Designing a minibinder for a charged, greasy surface on glucosamine-6-phosphate deaminase

The difficulty with this site is that it asks for two kinds of chemistry at once. A strip of greasy and aromatic side chains wants to be buried, yet acidic and basic residues crowd around it, often with opposite charges close together. A binder must cover the strip without setting like charges against each other. The target is glucosamine-6-phosphate deaminase from Jeotgalicoccus, possibly a single domain of it. Every structure and every verdict here comes from computation; nothing has been measured in a laboratory.

Target sequence: MAMNFKIFESKEVADLFLADLLRKQIHNNPESILALDTNVELSRSYEKLVGELRNHPADLSEIQLYAVGKDGLEVFKKLDLPSSQIDEGGTADDLDSKGKKKVNVAVLNLNDNKKVGFNNDNEDLFKAKELFVYASGSNSSDAVRALYEAALDGGSSLSEIKNHRMVTVVIDIDAAADLDSDIVDYYTYKFA

Starting design, a 63-residue minibinder: SEKAEEIAEALRELAPILGGGDFIEVVYALLKKYEDDEEIREAIKEVMNEYLEMMEELEEEAR

A model of the two together, with the target as the first chain:
Amino acid sequence: MAMNFKIFESKEVADLFLADLLRKQIHNNPESILALDTNVELSRSYEKLVGELRNHPADLSEIQLYAVGKDGLEVFKKLDLPSSQIDEGGTADDLDSKGKKKVNVAVLNLNDNKKVGFNNDNEDLFKAKELFVYASGSNSSDAVRALYEAALDGGSSLSEIKNHRMVTVVIDIDAAADLDSDIVDYYTYKFA
Amino acid sequence: SEKAEEIAEALRELAPILGGGDFIEVVYALLKKYEDDEEIREAIKEVMNEYLEMMEELEEEAR
Repeated sequence: MAMNFKIFESKEVADLFLADLLRKQIHNNPESILALDTNVELSRSYEKLVGELRNHPADLSEIQLYAVGKDGLEVFKKLDLPSSQIDEGGTADDLDSKGKKKVNVAVLNLNDNKKVGFNNDNEDLFKAKELFVYASGSNSSDAVRALYEAALDGGSSLSEIKNHRMVTVVIDIDAAADLDSDIVDYYTYKFA
Repeated sequence: SEKAEEIAEALRELAPILGGGDFIEVVYALLKKYEDDEEIREAIKEVMNEYLEMMEELEEEAR
């Protein structure tokens, strides 16, 4: 059991890394069920996903996208998916009741108030086969530290995420500002 | 140096072949390998910055 951190020198690099990771997930499993957070902090990552798909195409015709939060059709419109492939306001409960399939990948934002996903109402998304937790900027640094320090047997959503068998935390260096320097050195993709 | 130029050219040849995440992984592996060679590190950083600019152009053209 290991929560892995990937700390990048800039938000731009973190966004590109996550974008290509999503492209590869779709390429490797064209029937992927993806739960993607609509938080504006991730909007640049999804723009880069469009660019990655232009550069390295993948088959989007069989994926299912669950928008975590609001305005999913608008947020993902540049992917040019039929509306039948995008579930707005959907939850893991909706998936579970309809198809008995787990979400393959969930991408959830960790906000300044230490909540993960849209208002932390979607705890079933922590059961995704693979979970990516995203944070950027210095305003997120306290929340990132709280996630790193969360007790495994705690009662919080951070503790539940930390107990997940396949979690990667993707952040920029500014979001890592409150982590000890030896921890940052261990996980950072050092550009400088 | 000649070695810095060779590494930079190798990265430029890999850039169109690799997806962005894989290219990032190669760049950072090389930066770690050459953590004590500032000339090589600067050459690698230059290629990475060029790559990021290219990706921004692709995003804009896709709009």

On the target, the greasy strip includes F8, V13, L16 and F17, with Y189 and F191 nearby on a loop. Around it lie the acids E12, D20, E47 and E52 and the bases K6, K24, R44, K48 and R54. The binder meets this surface mainly with its second and third helices. The loop before helix 2 also takes part, through a backbone hydrogen bond from L18 to the target's H56. Each variant below is compared with the running best, which at first is the starting design.

1. The first variant carries L to A at position 52, on helix 3, and is a far poorer predicted binder, so the starting design remains the running best. L52 packs against the target's V13. With alanine there, the model finds no placement it can trust, so no new contacts can be read. A likely reason is size: alanine is too small to replace the greasy surface that leucine offers V13.

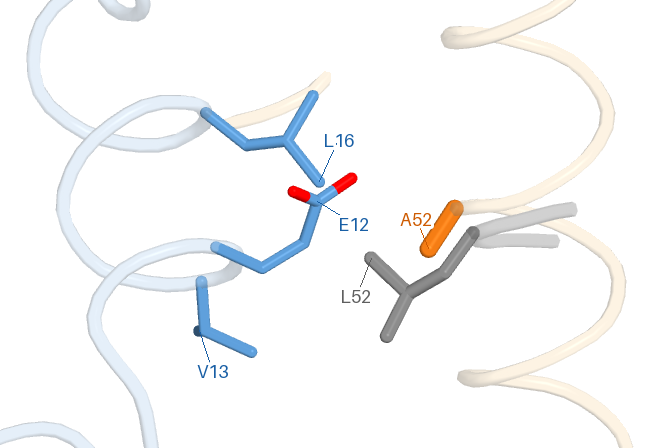
Close-up of L to A at position 52, with the old side chain in gray, the new one in orange and the target's E12, V13 and L16 in blue. These views use one predicted model apiece and draw its polar contacts as dashes; some don't hold up in repeat predictions, and the text doesn't count them.

2. L to H at position 52 is also predicted to bind worse, though the drop is not described as large, and the running best is unchanged. The leucine's packing on the target's V13 is again what is at stake, and again the variant has no reliable modelled placement. Histidine is bigger than alanine but polar, which probably makes it a weak partner for a greasy valine.

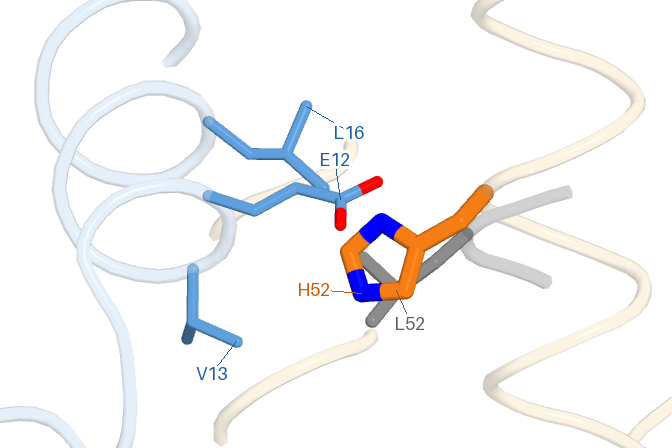
Close-up of L to H at position 52, with the target's E12, V13 and L16.

3. G to L at position 19, in the loop leading into helix 2, has a strongly negative predicted effect and is not kept. The glycine only grazes the target's D20, R23, E52 and H56. No dependable pose emerges for the leucine, so the contacts cannot explain the loss. One plausible cause is bulk, since a large side chain is being added where there was none.

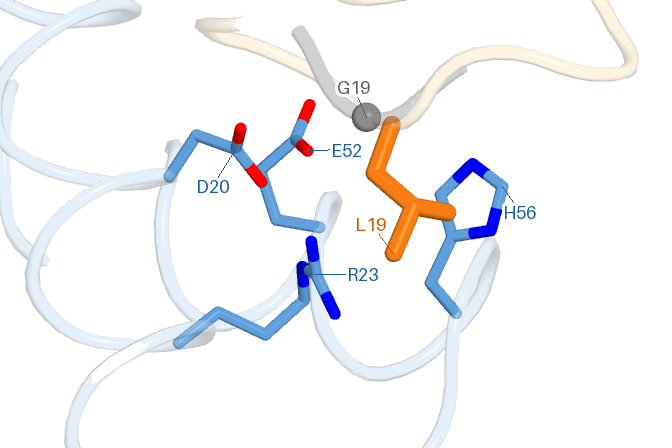
Close-up of G to L at position 19, laid onto the earlier design's pose, with the target's D20, R23, E52 and H56.

4. E to R at position 56, on helix 3, is a far better predicted binder and becomes the running best. The glutamate forms salt bridges with the target's R44 and K48, but it also sits close to E12, another acid. The arginine gives up those salt bridges and forms one with E12 instead. The inference is that turning a repulsion into an attraction is worth more here than the pairings it costs.

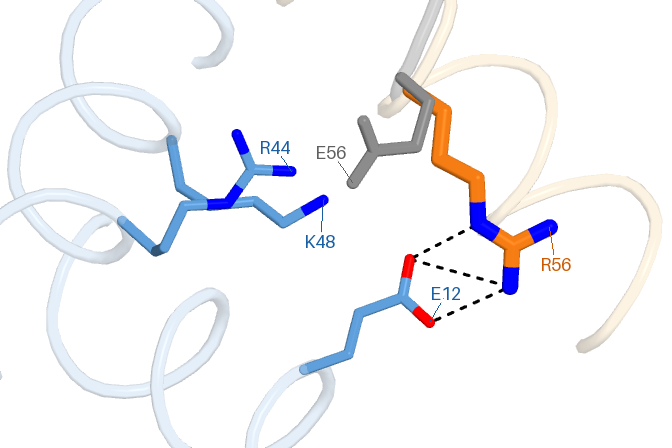
Close-up of E to R at position 56, with the target's E12, R44 and K48.

5. G to F at position 21, near the start of helix 2, is expected to hurt badly, and the running best stands. The glycine's backbone hydrogen-bonds to the target's D20. With phenylalanine the model no longer settles on a convincing pose, so the fate of that bond is unknown. A large aromatic ring may simply not fit where the backbone runs so close to the target.

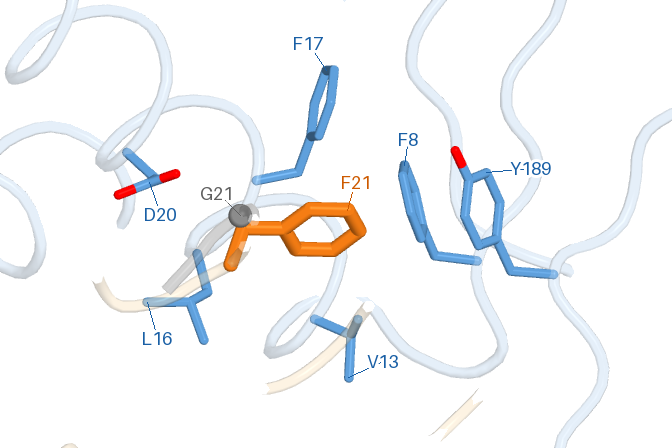
Close-up of G to F at position 21, with the target's F8, V13, L16, F17, D20 and Y189.

6. G to L at position 19 returns, now alongside R56, and again it is predicted to bind far worse, so it is dropped. This time there is a pose to inspect. The leucine packs against the target's R23, K24 and H56, while the binder's Y28 gains contact with F8 and its M48 with V13. These added contacts do not account for the poor result. At most, one can suspect that a greasy side chain gains little among charged and polar neighbors.

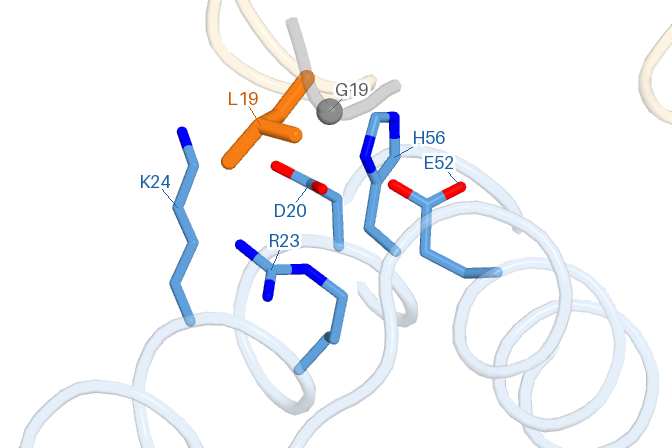
Close-up of G to L at position 19 in the R56 background, with the target's D20, R23, K24, E52 and H56.

7. R to H at position 56 is a poorer predicted binder, and the arginine stays. R56 holds a salt bridge with the target's E12, whereas the histidine keeps no steady contact with the target at all. Histidine is shorter than arginine and mostly uncharged at neutral pH, so it probably cannot replace that attraction.

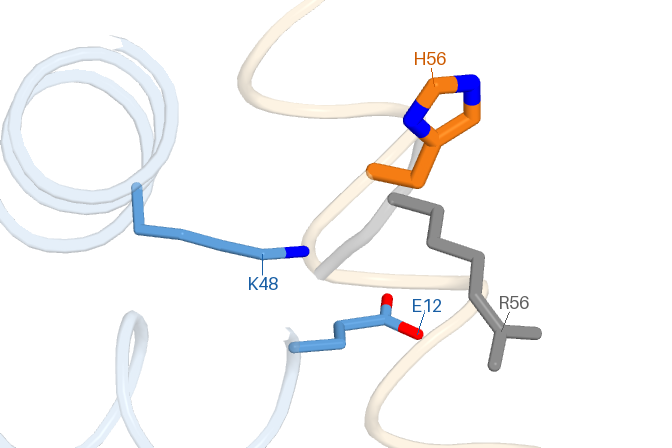
Close-up of R to H at position 56, with the target's E12 and K48.

8. G to A at position 20, in the first turn of helix 2, has a positive predicted effect and joins R56 in the running best. The backbone here hydrogen-bonds to the target's D20 and E52, and it still does so after the mutation. What is new is the alanine's small side chain, which packs on L16 and D20. Elsewhere the binder's Y51 loses its contact with L16, and D22 no longer crowds D20. The gain plausibly comes from adding a little greasy surface without disturbing the backbone bonds.

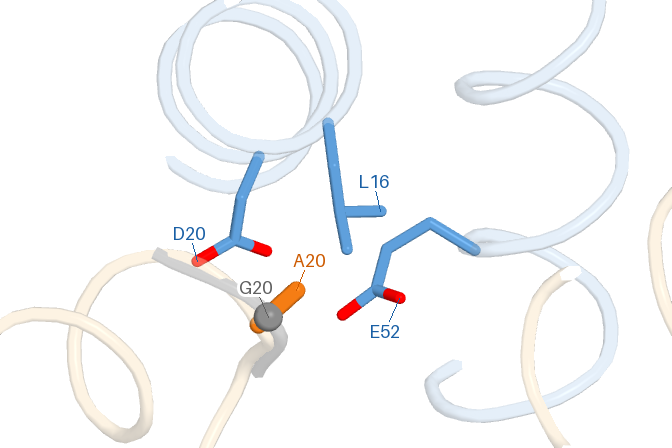
Close-up of G to A at position 20, with the target's L16, D20 and E52.

9. I to L at position 24, on the face of helix 2 that covers the greasy strip, is predicted to bind worse, and isoleucine is retained. I24 packs on the target's F8, V13, L16 and F17; the leucine keeps only V13 and F17. The binder's E25 also loses its packing on F17. The two side chains are equally greasy and alike in size, so the difference probably lies in shape.

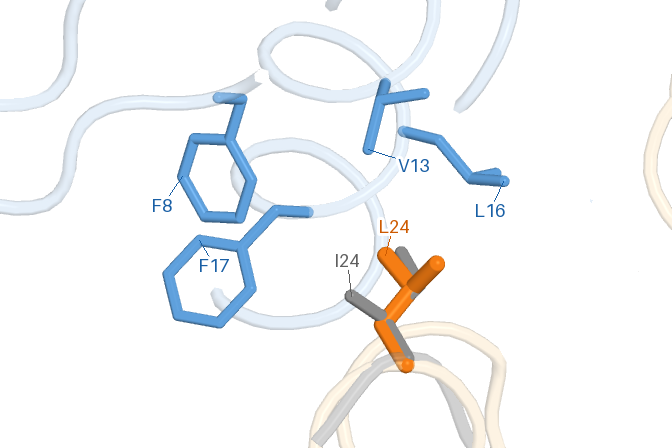
Close-up of I to L at position 24, with the target's F8, V13, L16 and F17.

10. E to P at position 59, towards the end of helix 3, leaves the prediction about where it was, and the running best does not change. E59 forms salt bridges with the target's R44 and K48 but lies close to the acidic E47. The proline has no charge and merely packs on K48. Perhaps the lost attraction and the relieved repulsion roughly cancel, although small shifts elsewhere, such as L58 leaving N55, blur the picture.

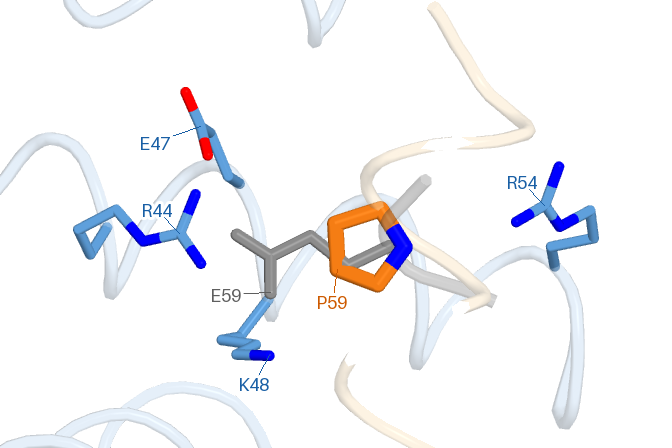
Close-up of E to P at position 59, with the target's R44, E47, K48 and R54.

11. R to H at position 56 is tried again, now with A20 present, and it is once more a poorer predicted binder. The arginine's salt bridge with the target's E12 gives way to a glancing touch from the histidine. Some contacts near the end of helix 3 go too, including those of the binder's E61 and A62 with R54. As before, the weaker charge is the likeliest reason, and R56 remains.

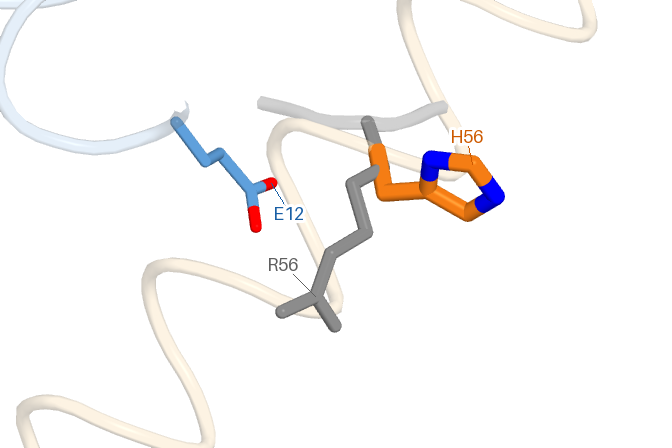
Close-up of R to H at position 56 in the A20 background, with the target's E12.

12. E to H at position 59 makes no clear difference to predicted binding, so the glutamate stays by default. The histidine loses the salt bridges with the target's R44 and K48 and leaves the neighborhood of E47. In return it packs on K48, G51 and E52 and hydrogen-bonds to E52. This fits a position where charge pulls both ways, so that removing it costs little overall.

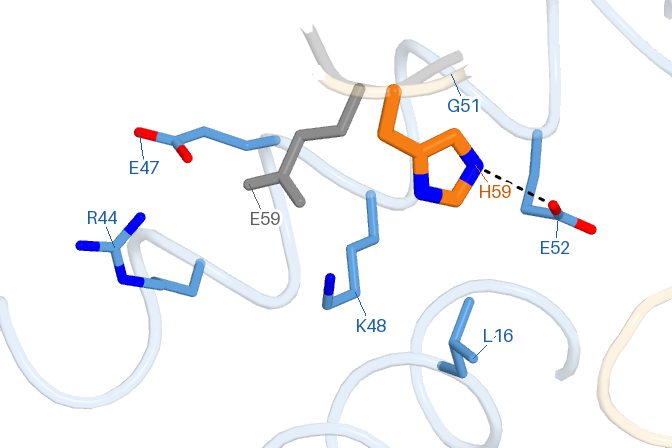
Close-up of E to H at position 59, with the target's L16, R44, E47, K48, G51 and E52.

13. Y to F at position 28, on helix 2, is expected neither to help nor to hurt noticeably, and tyrosine is kept. Y28 packs on the target's Y189, K190 and F191. Phenylalanine, which differs only by lacking the hydroxyl, still packs on Y189 and K190 but loses F191. The shared aromatic ring probably does most of the work.

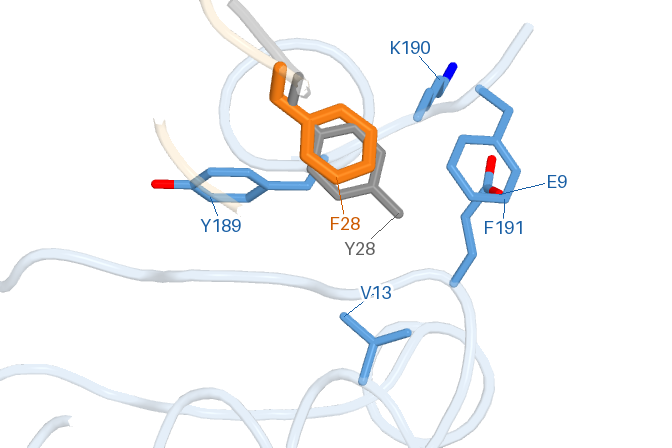
Close-up of Y to F at position 28, with the target's E9, V13, Y189, K190 and F191.

14. L to A at position 31, further along helix 2, is a better predicted binder and is carried forward with R56 and A20. The leucine packs on the target's F191, and so does the much smaller alanine. The binder's V27 now reaches F191 as well. It may be that trimming the side chain makes room for this neighbor.

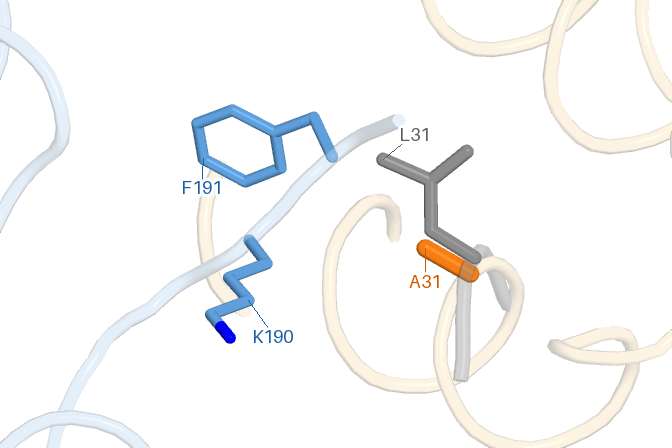
Close-up of L to A at position 31, with the target's K190 and F191.

15. I to V at position 17, at the end of helix 1, gives a prediction on a par with the running best, which is left as it is. Isoleucine and valine alike do no more than brush the target's H56. A slightly shorter greasy side chain at the edge of the interface seems to matter little.

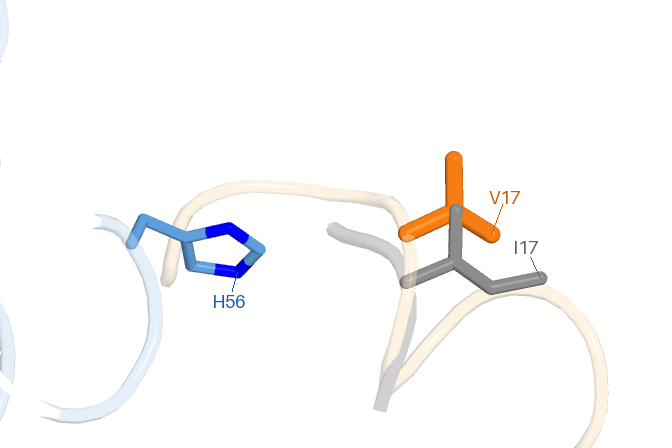
Close-up of I to V at position 17, with the target's H56.

The overall best is therefore the variant from trial 14, which carries R56, A20 and A31 and is a far better predicted binder than the starting design.

Final design: SEKAEEIAEALRELAPILGAGDFIEVVYALAKKYEDDEEIREAIKEVMNEYLEMMRELEEEAR

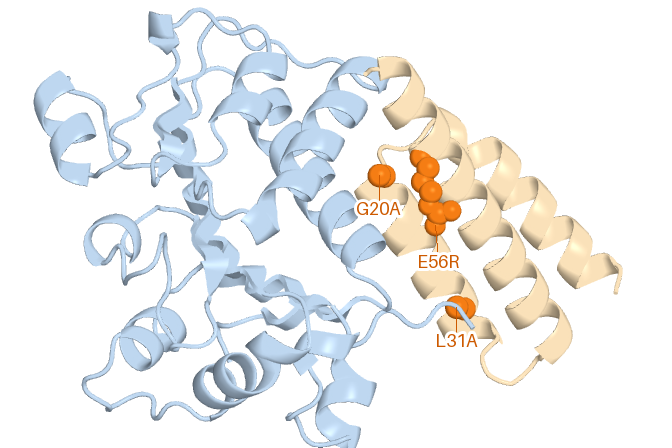
The whole final complex, with the target in pale blue, the binder in pale orange and the side chains that differ from the start, A20, A31 and R56, as orange spheres.

What this target wants, as far as the predictions go, is a greasy core with well-placed charge around it. At position 52 they favor leucine against V13, since both a smaller and a more polar side chain do worse. At position 24 they favor isoleucine over leucine across the greasy strip. Position 28 appears to need an aromatic ring facing Y189 and K190, with or without the hydroxyl.

Charge matters most clearly at position 56. Beside the target's E12, arginine is preferred to histidine in both backgrounds tried, and replacing the original glutamate with arginine brings a large predicted gain. An acid there is best avoided, even though it can pair with R44 and K48. Position 59, with bases and an acid both in reach, tolerates glutamate, proline or histidine about equally.

Where the binder runs close to the target, the predictions favor small residues. Alanine suits position 20, where the backbone bonds to D20 and E52 persist, and position 31, where it still meets F191. Glycine is preferred to leucine at position 19 and to phenylalanine at position 21, though the contacts leave the reasons uncertain. Position 17 accepts isoleucine or valine. The broad advice is to match greasy with greasy, set opposite charges together, and add bulk near the start of helix 2 only with great caution.